Designing a nanobody against TraP

The target is the bacterial protein TraP: MSGPTMAPVDGRRELKPEGHELLLIANESRLLDKVVNGAWQSNYIGSRGGLPKGLYDLTGAERPGKTGATKSFEGNVLHVDKKHVYQLQSNDKGKSNMVRHDLSLYKSPPDIGSMTKVDYVRGAGQVVGREQTLER

The starting nanobody is: QVQLVESGGGLVQAGGSLRLSCAASGSISGIYLYGWYRQAPGKERELVAAIIVFESYTYYADSVKGRFTISRDNAKNTVYLQMNSLKPEDTAVYYCAALDFESFTDYWGQGTQVTVSS

A model of the two together, with the target as the first chain:
């Protein structure tokens, strides 16, 4: 019945600080949304490629290296930029969260859609297994 | 649940104009985003233009910026693509698409052919 009337106050998606990035996966497309000059701007960055639909907060992703985490993160790569790999981790209750890893942990940038596992000990991360971005 | 019907395609000479329409019906109150996509033979479907229903925001692919304009008429539940200065490379089947933000369900029209002759 009722649609997304932009539940936020003015019928708009909540504005974030300048430079905030979201990944929108829908309509067989991946769009990178970024706040530029006080407004959201979307840029098409590729096909959906079988990735789960959703609106993912890239800037707000969990940062195990910064938080000093000791735990393992496993899930599909949804996005890669010049500095980070963004992973969708599913917990045991079926909920998902975005985790970002330094790209430097990888010998080469992983493929969008590939599975990756990164183990952290007090914020020091290591990609588990063989270089997954080199295999199909 | 949501139906999208495109119209306005056809044959036009290079330099000409066409206006595509996408009439939306059904349970459309949840639609967050409308997009126009195109697919030429042997090529992947590409996003041409998009409009976010609740924000003053539009997107255009670089190949169509300055020539194409997306707009929406809330009263008619219709999304338009005004295509000016058409080129032979704009030849494709054009599809209207919509995203229901709550369910992230994608809806697609059946497409309308645009052919630009030299």
């Amino acid at each position: 019945m009722s649609g997304p009337t932009m539940a936020p106050v003015d019928g708009r998606r909540e504005l974030k600080p300048e430079g905030h990035e979201l990944l929108l996966i829908a309509n067989e497309s991946r769009l990178l949304d970024k706040v530029v000059n006080g407004a959201w701007q979307s840029n098409y960055i590729g096909s959906r490629g079988g990735l789960p639909k959703g609106l993912y907060d890239l800037t707000g992703a969990e940062r195990p290296g910064k938080t000093g985490a000791t735990k393992s993160f496993e899930g599909n790569v949804l996005h890669v930029d010049k500095k980070h790999v963004y992973q969708l981790q599913s917990n045991d209750k079926g909920k998902s969260n975005m985790v970002r890893h330094d790209l430097s942990l990888y010998k080469s940038p992983p493929d969008i859609g590939s599975m990756t596992k990164v183990d952290y000990v007090r914020g020091a991360g290591q990609v588990v297994g063989r270089e997954q971005t080199l295999e199909r | 649940q949501v139906q999208l019907v495109e119209s306005g395609g056809g044959l036009v000479q290079a330099g000409g104009s066409l206006r595509l329409s996408c009439a939306a019906s059904g349970s459309i109150s949840g639609i967050y985003l409308y997009g126009w996509y195109r697919q030429a033979p042997g090529k992947e479907r590409e996003l041409v233009a998009a409009i976010i229903v609740f924000e003053s925001y539009t997107y255009y692919a670089d190949s169509v910026k300055g020539r194409f304009t997306i707009s929406r008429d809330n009263a008619k539940n219709t999304v338009y693509l005004q295509m000016n200065s058409l080129k032979p490379e704009d030849t494709a089947v054009y599809y209207c698409a919509a995203l229901d933000f709550e369910s992230f369900t994608d809806y697609w029209g059946q497409g309308t052919q645009v052919t630009v002759s030299s």

The site on TraP includes strand residues such as Leu24, Ala26, Ser42, Tyr44 and Leu55, along with loop residues such as Arg12, Arg13, Asn27, Glu28 and Lys53. Numbering runs sequentially along each chain, without an antibody scheme. Every structure and outcome here comes from computational prediction, not from experiment. Each design changes the running best, initially the starting nanobody, and is compared with it.

1. What happens with F54Y/F104N? In the binder's CDR2, Phe54 rests against target Met6 and Gly11. In CDR3, Phe104 lies along target Lys53, Gly54 and Leu55, its backbone hydrogen-bonding to Lys53. Predicted affinity decreases. No reliable binding pose emerges, so new contacts cannot be read. Both changes add polarity, which may weaken the packing, but their effects cannot be separated.

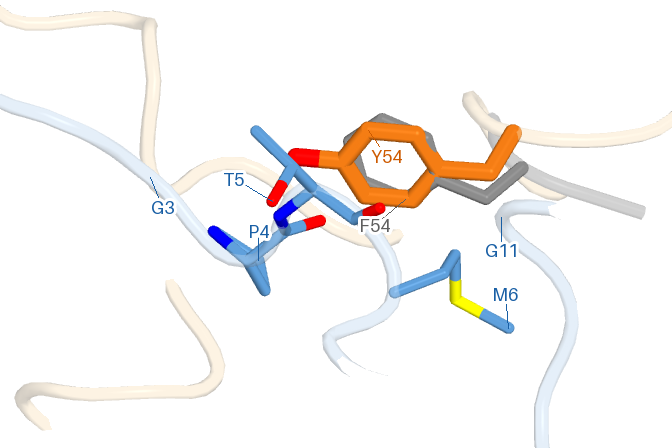
F54Y is overlaid on the earlier pose near target Met6 and Gly11, with the old side chain gray, the new one orange and target residues blue. Throughout, dashed lines are the polar contacts of just the one model drawn; the text goes by what most predictions agree on, which may be fewer bonds.

2. How about Y59K/A97F? The binder's Tyr59, in CDR2, leans on target Tyr44, while its Ala97, in CDR3, only grazes target Asn27. The design ranks lower, and its placement is uncertain. Lysine may be a poor substitute for an aromatic partner, or phenylalanine may crowd a spot suited to alanine.

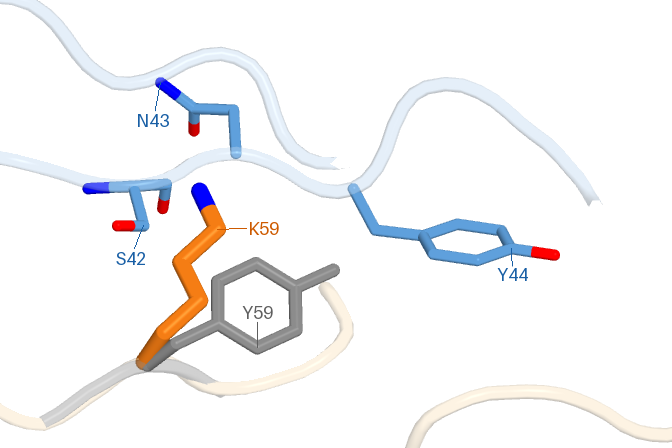
Y59K is overlaid on the earlier pose beside target Ser42, Asn43 and Tyr44.

3. What does G30A/Y57F do? The binder's Gly30, in CDR1, has no consistent partner. Its Tyr57, in CDR2, touches target Trp40 and Ser42 and hydrogen-bonds to the Ser42 backbone. The prediction is essentially unchanged, and neither change is kept. The new Ala30 brushes target Arg12, and Phe57 sits against target Gln41 and Ser42, suggesting that the lost hydrogen bond is dispensable.

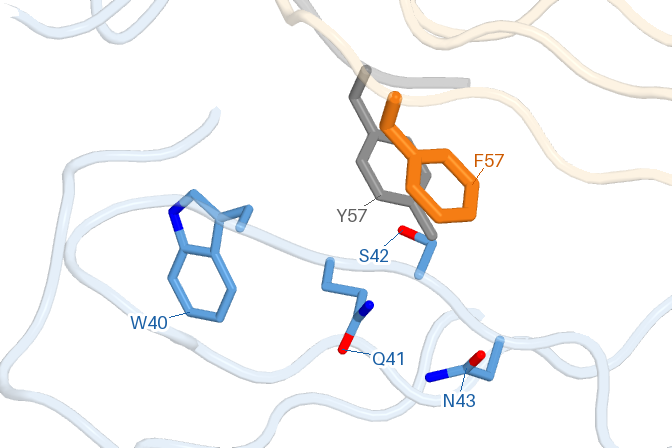
Y57F is shown with target Trp40, Gln41, Ser42 and Asn43.

4. What if the pair is Y57F/L99W? The binder's Tyr57 again gives up its hydroxyl, and its Leu99, in CDR3, touches only target Ala26. This design comes out ahead in the prediction and becomes the running best. The pose shifts, with Phe57 against target Ser42 and Trp99 spanning target Leu24, Ala26, Lys53 and Gly54. The broad indole plausibly covers nonpolar surface that leucine cannot reach, although it is not tested alone.

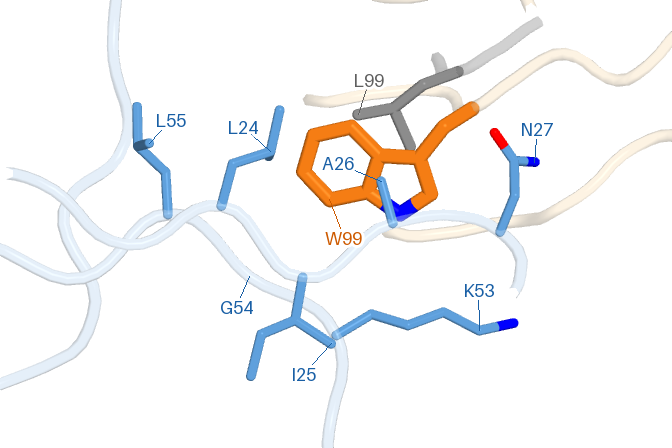
L99W is shown with target Leu24, Ala26, Lys53 and Gly54.

5. Where does Y32T/D106L lead? The binder's Tyr32, in CDR1, now contacts target Leu24. Its Asp106, in CDR3, hydrogen-bonds to the backbone of target Asn27 and forms a salt bridge with Lys53, though it also lies near the like-charged Glu28. Predicted affinity decreases sharply, and no dependable pose remains. Leucine can make neither polar bond and threonine offers less surface than tyrosine, so either could be responsible.

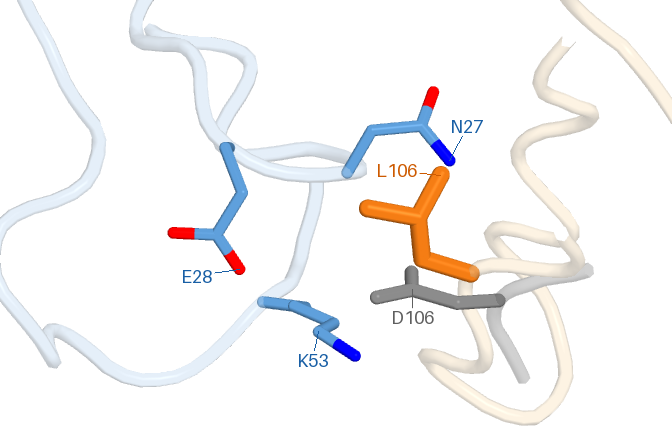
D106L is overlaid on the earlier pose near target Asn27, Glu28 and Lys53.

6. And F54Y/D106E? The binder's Phe54 now only skims target Asp10, while its Asp106 links target Asn27 and Lys53. The calculation strongly disfavors the design and cannot place it with confidence. Glutamate retains the charge, but its extra carbon may misalign the carboxylate. The tyrosine could also contribute.

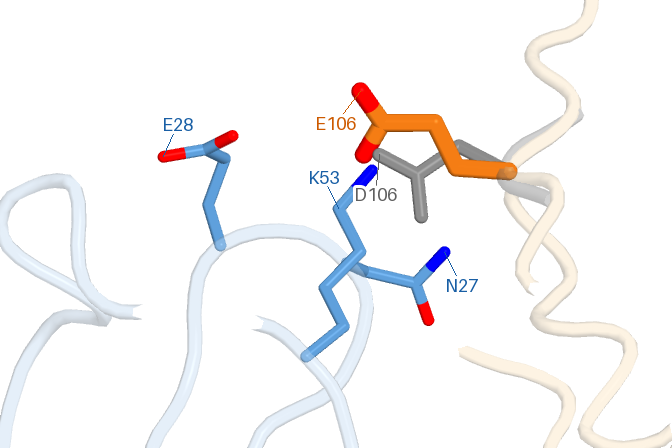
D106E is overlaid on the earlier pose near target Asn27, Glu28 and Lys53.

7. What follows from F54S/W99N? The binder's Phe54 has just that light contact with target Asp10, whereas its Trp99 covers the patch around target Leu24 and Ala26. The design is predicted to bind much more weakly, with no settled pose. Losing the indole's broad contact seems the likelier cause, since asparagine is small and polar.

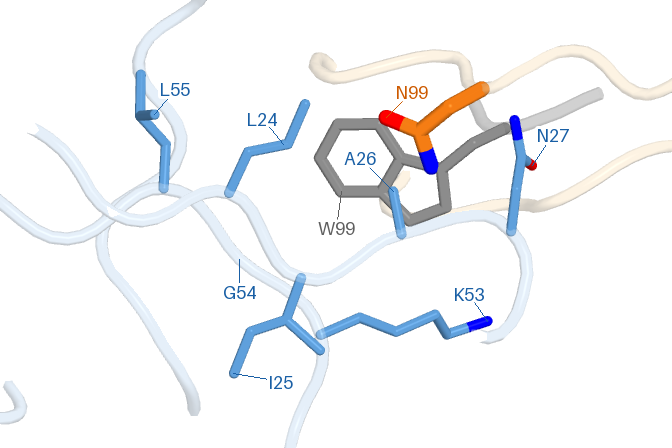
W99N is shown with target Leu24, Ala26, Lys53 and Gly54.

8. How does W99N/F101L fare? Both changes fall in the binder's CDR3, where Trp99 covers that same patch and Phe101 meets target Pro8. The design comes out far behind in the prediction, and its pose is unreliable. Removing two aromatic side chains probably costs too much nonpolar contact.

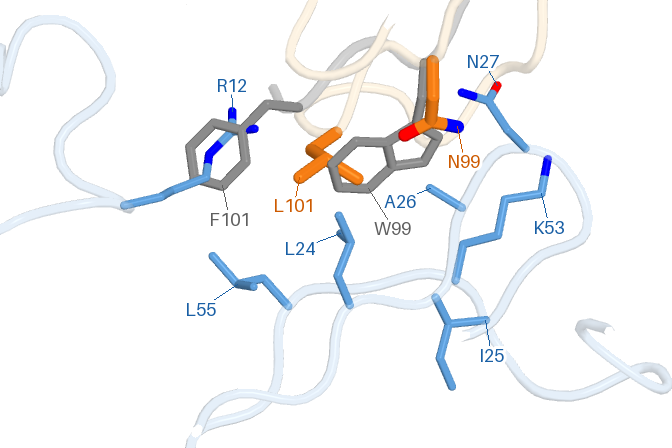
W99N/F101L is shown with target Arg12, Leu24, Ala26, Lys53 and Leu55.

9. What about E55T/F101V? The binder's Glu55, in CDR2, lightly brushes target Gly11, Arg12 and Trp40, and its Phe101 rests on target Pro8. The design ranks lower. Thr55 finds no lasting partner, and Val101 contacts target Leu55 instead. Valine may be too short to replace the ring, and threonine removes a negative charge near an arginine-bearing target loop.

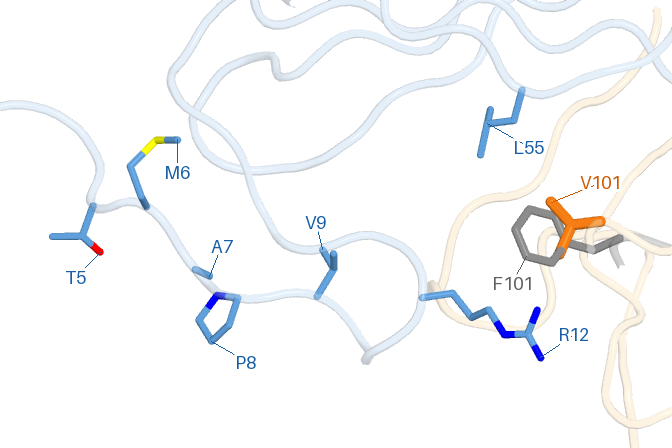
F101V is shown with target Pro8, Arg12 and Leu55.

10. What comes of E55V/W99Q? The binder's Glu55 is only loosely engaged, while its Trp99 stretches from target Leu24 to Gly54. Predicted affinity decreases steeply, and the model finds no convincing arrangement. Glutamine is longer than asparagine but still lacks a broad nonpolar face, which again points toward the loss of tryptophan without isolating it.

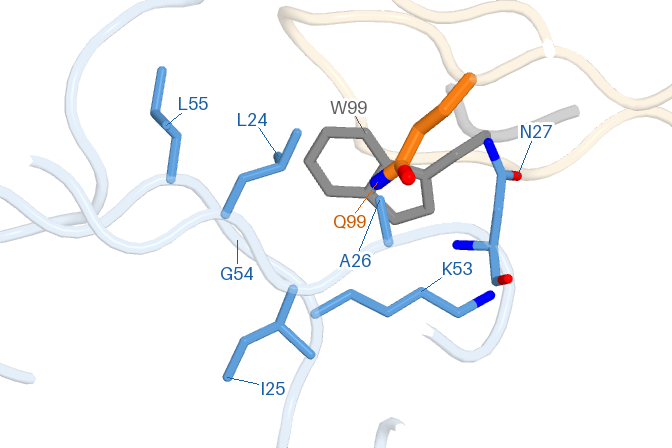
W99Q is shown with target Leu24, Ala26, Lys53 and Gly54.

11. What is the effect of L33F/F54L? The binder's Leu33, in CDR1, sits at the fringe of target Leu24, Ala26, Asn27 and Leu31, and its Phe54 skims target Asp10. The calculation disfavors this design. Yet Phe33 presses against target Leu24, Asn27 and Leu31, and Leu54 meets target Asp10 and Arg13. The binder's framework Tyr37 moves its hydrogen bond from the backbone of target Glu28 to that of Asn27. These contacts do not readily explain the decline.

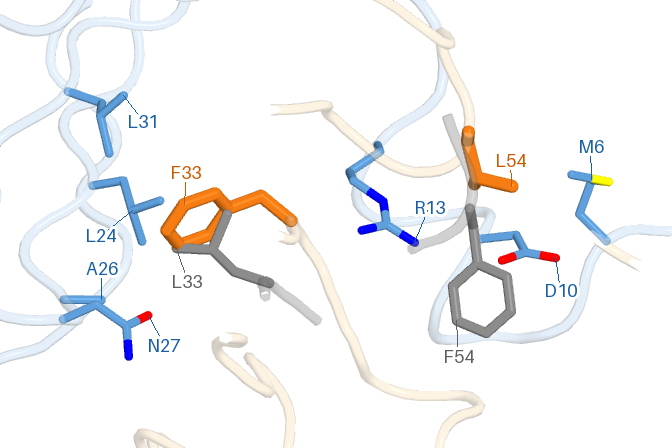
L33F/F54L is shown with target Asp10, Arg13, Leu24, Asn27 and Leu31.

12. What happens with I52F/F54A? Both positions lie in the binder's CDR2, where Ile52 makes glancing contact with target Ser42, as Phe54 does with Asp10. The design is predicted to bind much more tightly and becomes the running best. Phe52 reaches target Leu24, while Ala54 nestles against target Gly11 and Arg12, its backbone hydrogen-bonding to Arg12. A ring at 52 may add hydrophobic contact while less bulk at 54 lets the loops approach, but the credit belongs to the pair.

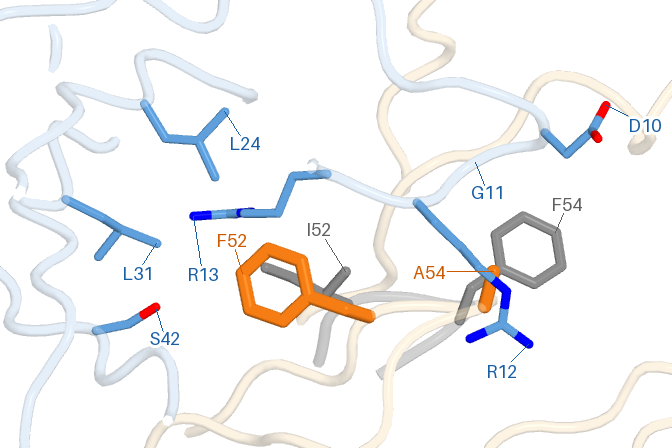
I52F/F54A is shown with target Gly11, Arg12, Leu24 and Ser42.

13. How does Y59T/D106L compare? The binder's Tyr59 now lies along target Ser42, Asn43 and Tyr44. Its Asp106 hydrogen-bonds to both the backbone and side chain of target Asn27 and pairs with Lys53. The design ranks far lower and has no trustworthy pose. Losing an aromatic surface and a polar anchor together probably undermines two separate parts of the interface.

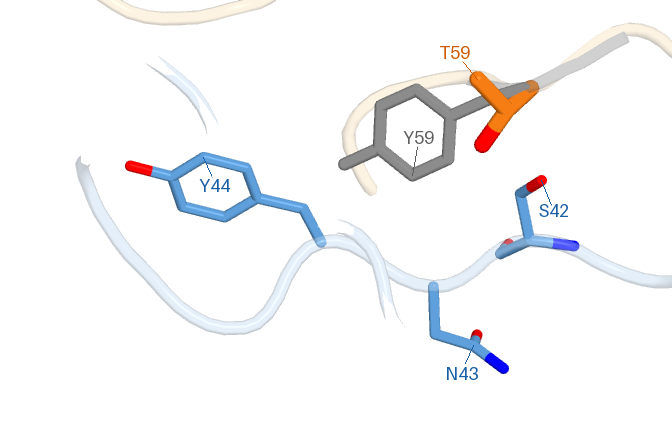
Y59T is overlaid on the earlier pose beside target Ser42, Asn43 and Tyr44.

14. What does A54L/D106E bring? The binder's Ala54 sits close against target Gly11 and Arg12, and its Asp106 holds target Asn27 and Lys53. The design comes out far behind in the prediction, its placement unresolved. Both side chains grow, so leucine may crowd the target loop while glutamate may overshoot aspartate's partners.

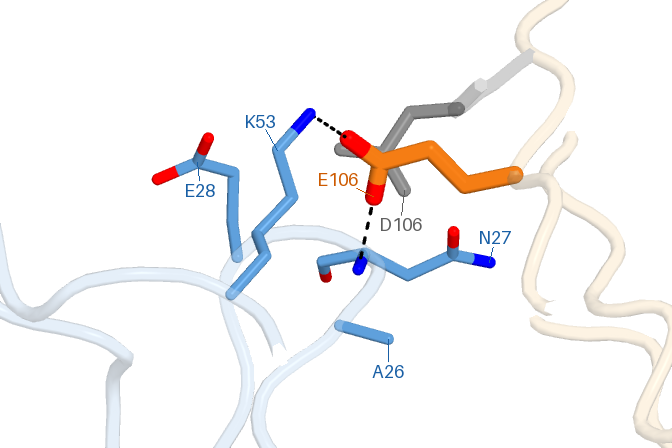
D106E is shown with target Ala26, Asn27, Glu28 and Lys53.

15. What about E55D/F104N? The binder's Glu55 now touches target Arg12 and holds Arg13 through a salt bridge and a hydrogen bond to its backbone. Its Phe104 touches target Thr5 and bonds through its own backbone to Lys53. Predicted affinity increases, making this the running best. Asp55 keeps the salt bridge, and Asn104 lies against target Lys53 and hydrogen-bonds to its backbone. F104N also appears in the lower-ranked design 1, so its value may depend on the accompanying changes or the shifted pose.

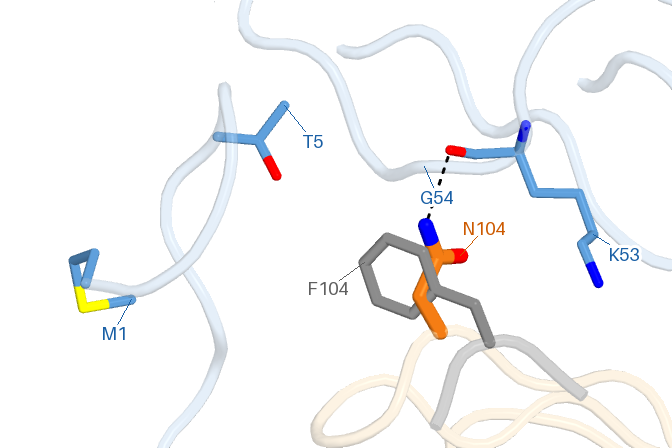
F104N is shown with target Thr5, Lys53 and Gly54.

The best design overall carries I52F/F54A/E55D/Y57F/L99W/F104N and ranks far above the start, with a confidently predicted interface. Its sequence is: QVQLVESGGGLVQAGGSLRLSCAASGSISGIYLYGWYRQAPGKERELVAAIFVADSFTYYADSVKGRFTISRDNAKNTVYLQMNSLKPEDTAVYYCAAWDFESNTDYWGQGTQVTVSS

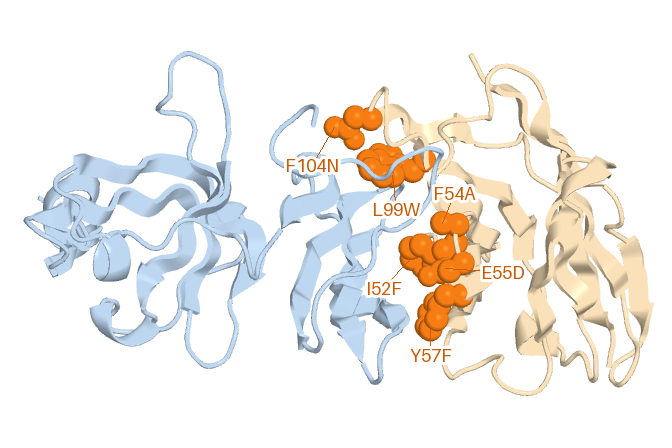
The final complex shows the target in pale blue, the binder in pale orange and the side chains that differ from the start as orange spheres.

So what does TraP want from a binder? With the caution that every change is tested in a pair, the predictions favor aromatic coverage around target Leu24, supplied by the binder's Trp99, Phe52 and Tyr32. They also favor keeping the binder's Tyr59 against target Tyr44 and its Phe101 by target Pro8, while position 57 accepts either tyrosine or phenylalanine.

Around these contacts, the predictions favor short side chains: the binder's Asp106 for target Asn27 and Lys53, Asp55 for Arg13, Asn104 for Lys53, and Ala54, in combination with Phe52, beside Arg12. The binder's framework also takes part, with Tyr37 hydrogen-bonding to target Glu28 and Ser29. The changes to avoid, as far as these predictions go, are polar amides at binder position 99, leucine or even glutamate at 106, bulky replacements at 54, and loss of the rings at 32, 59 and 101.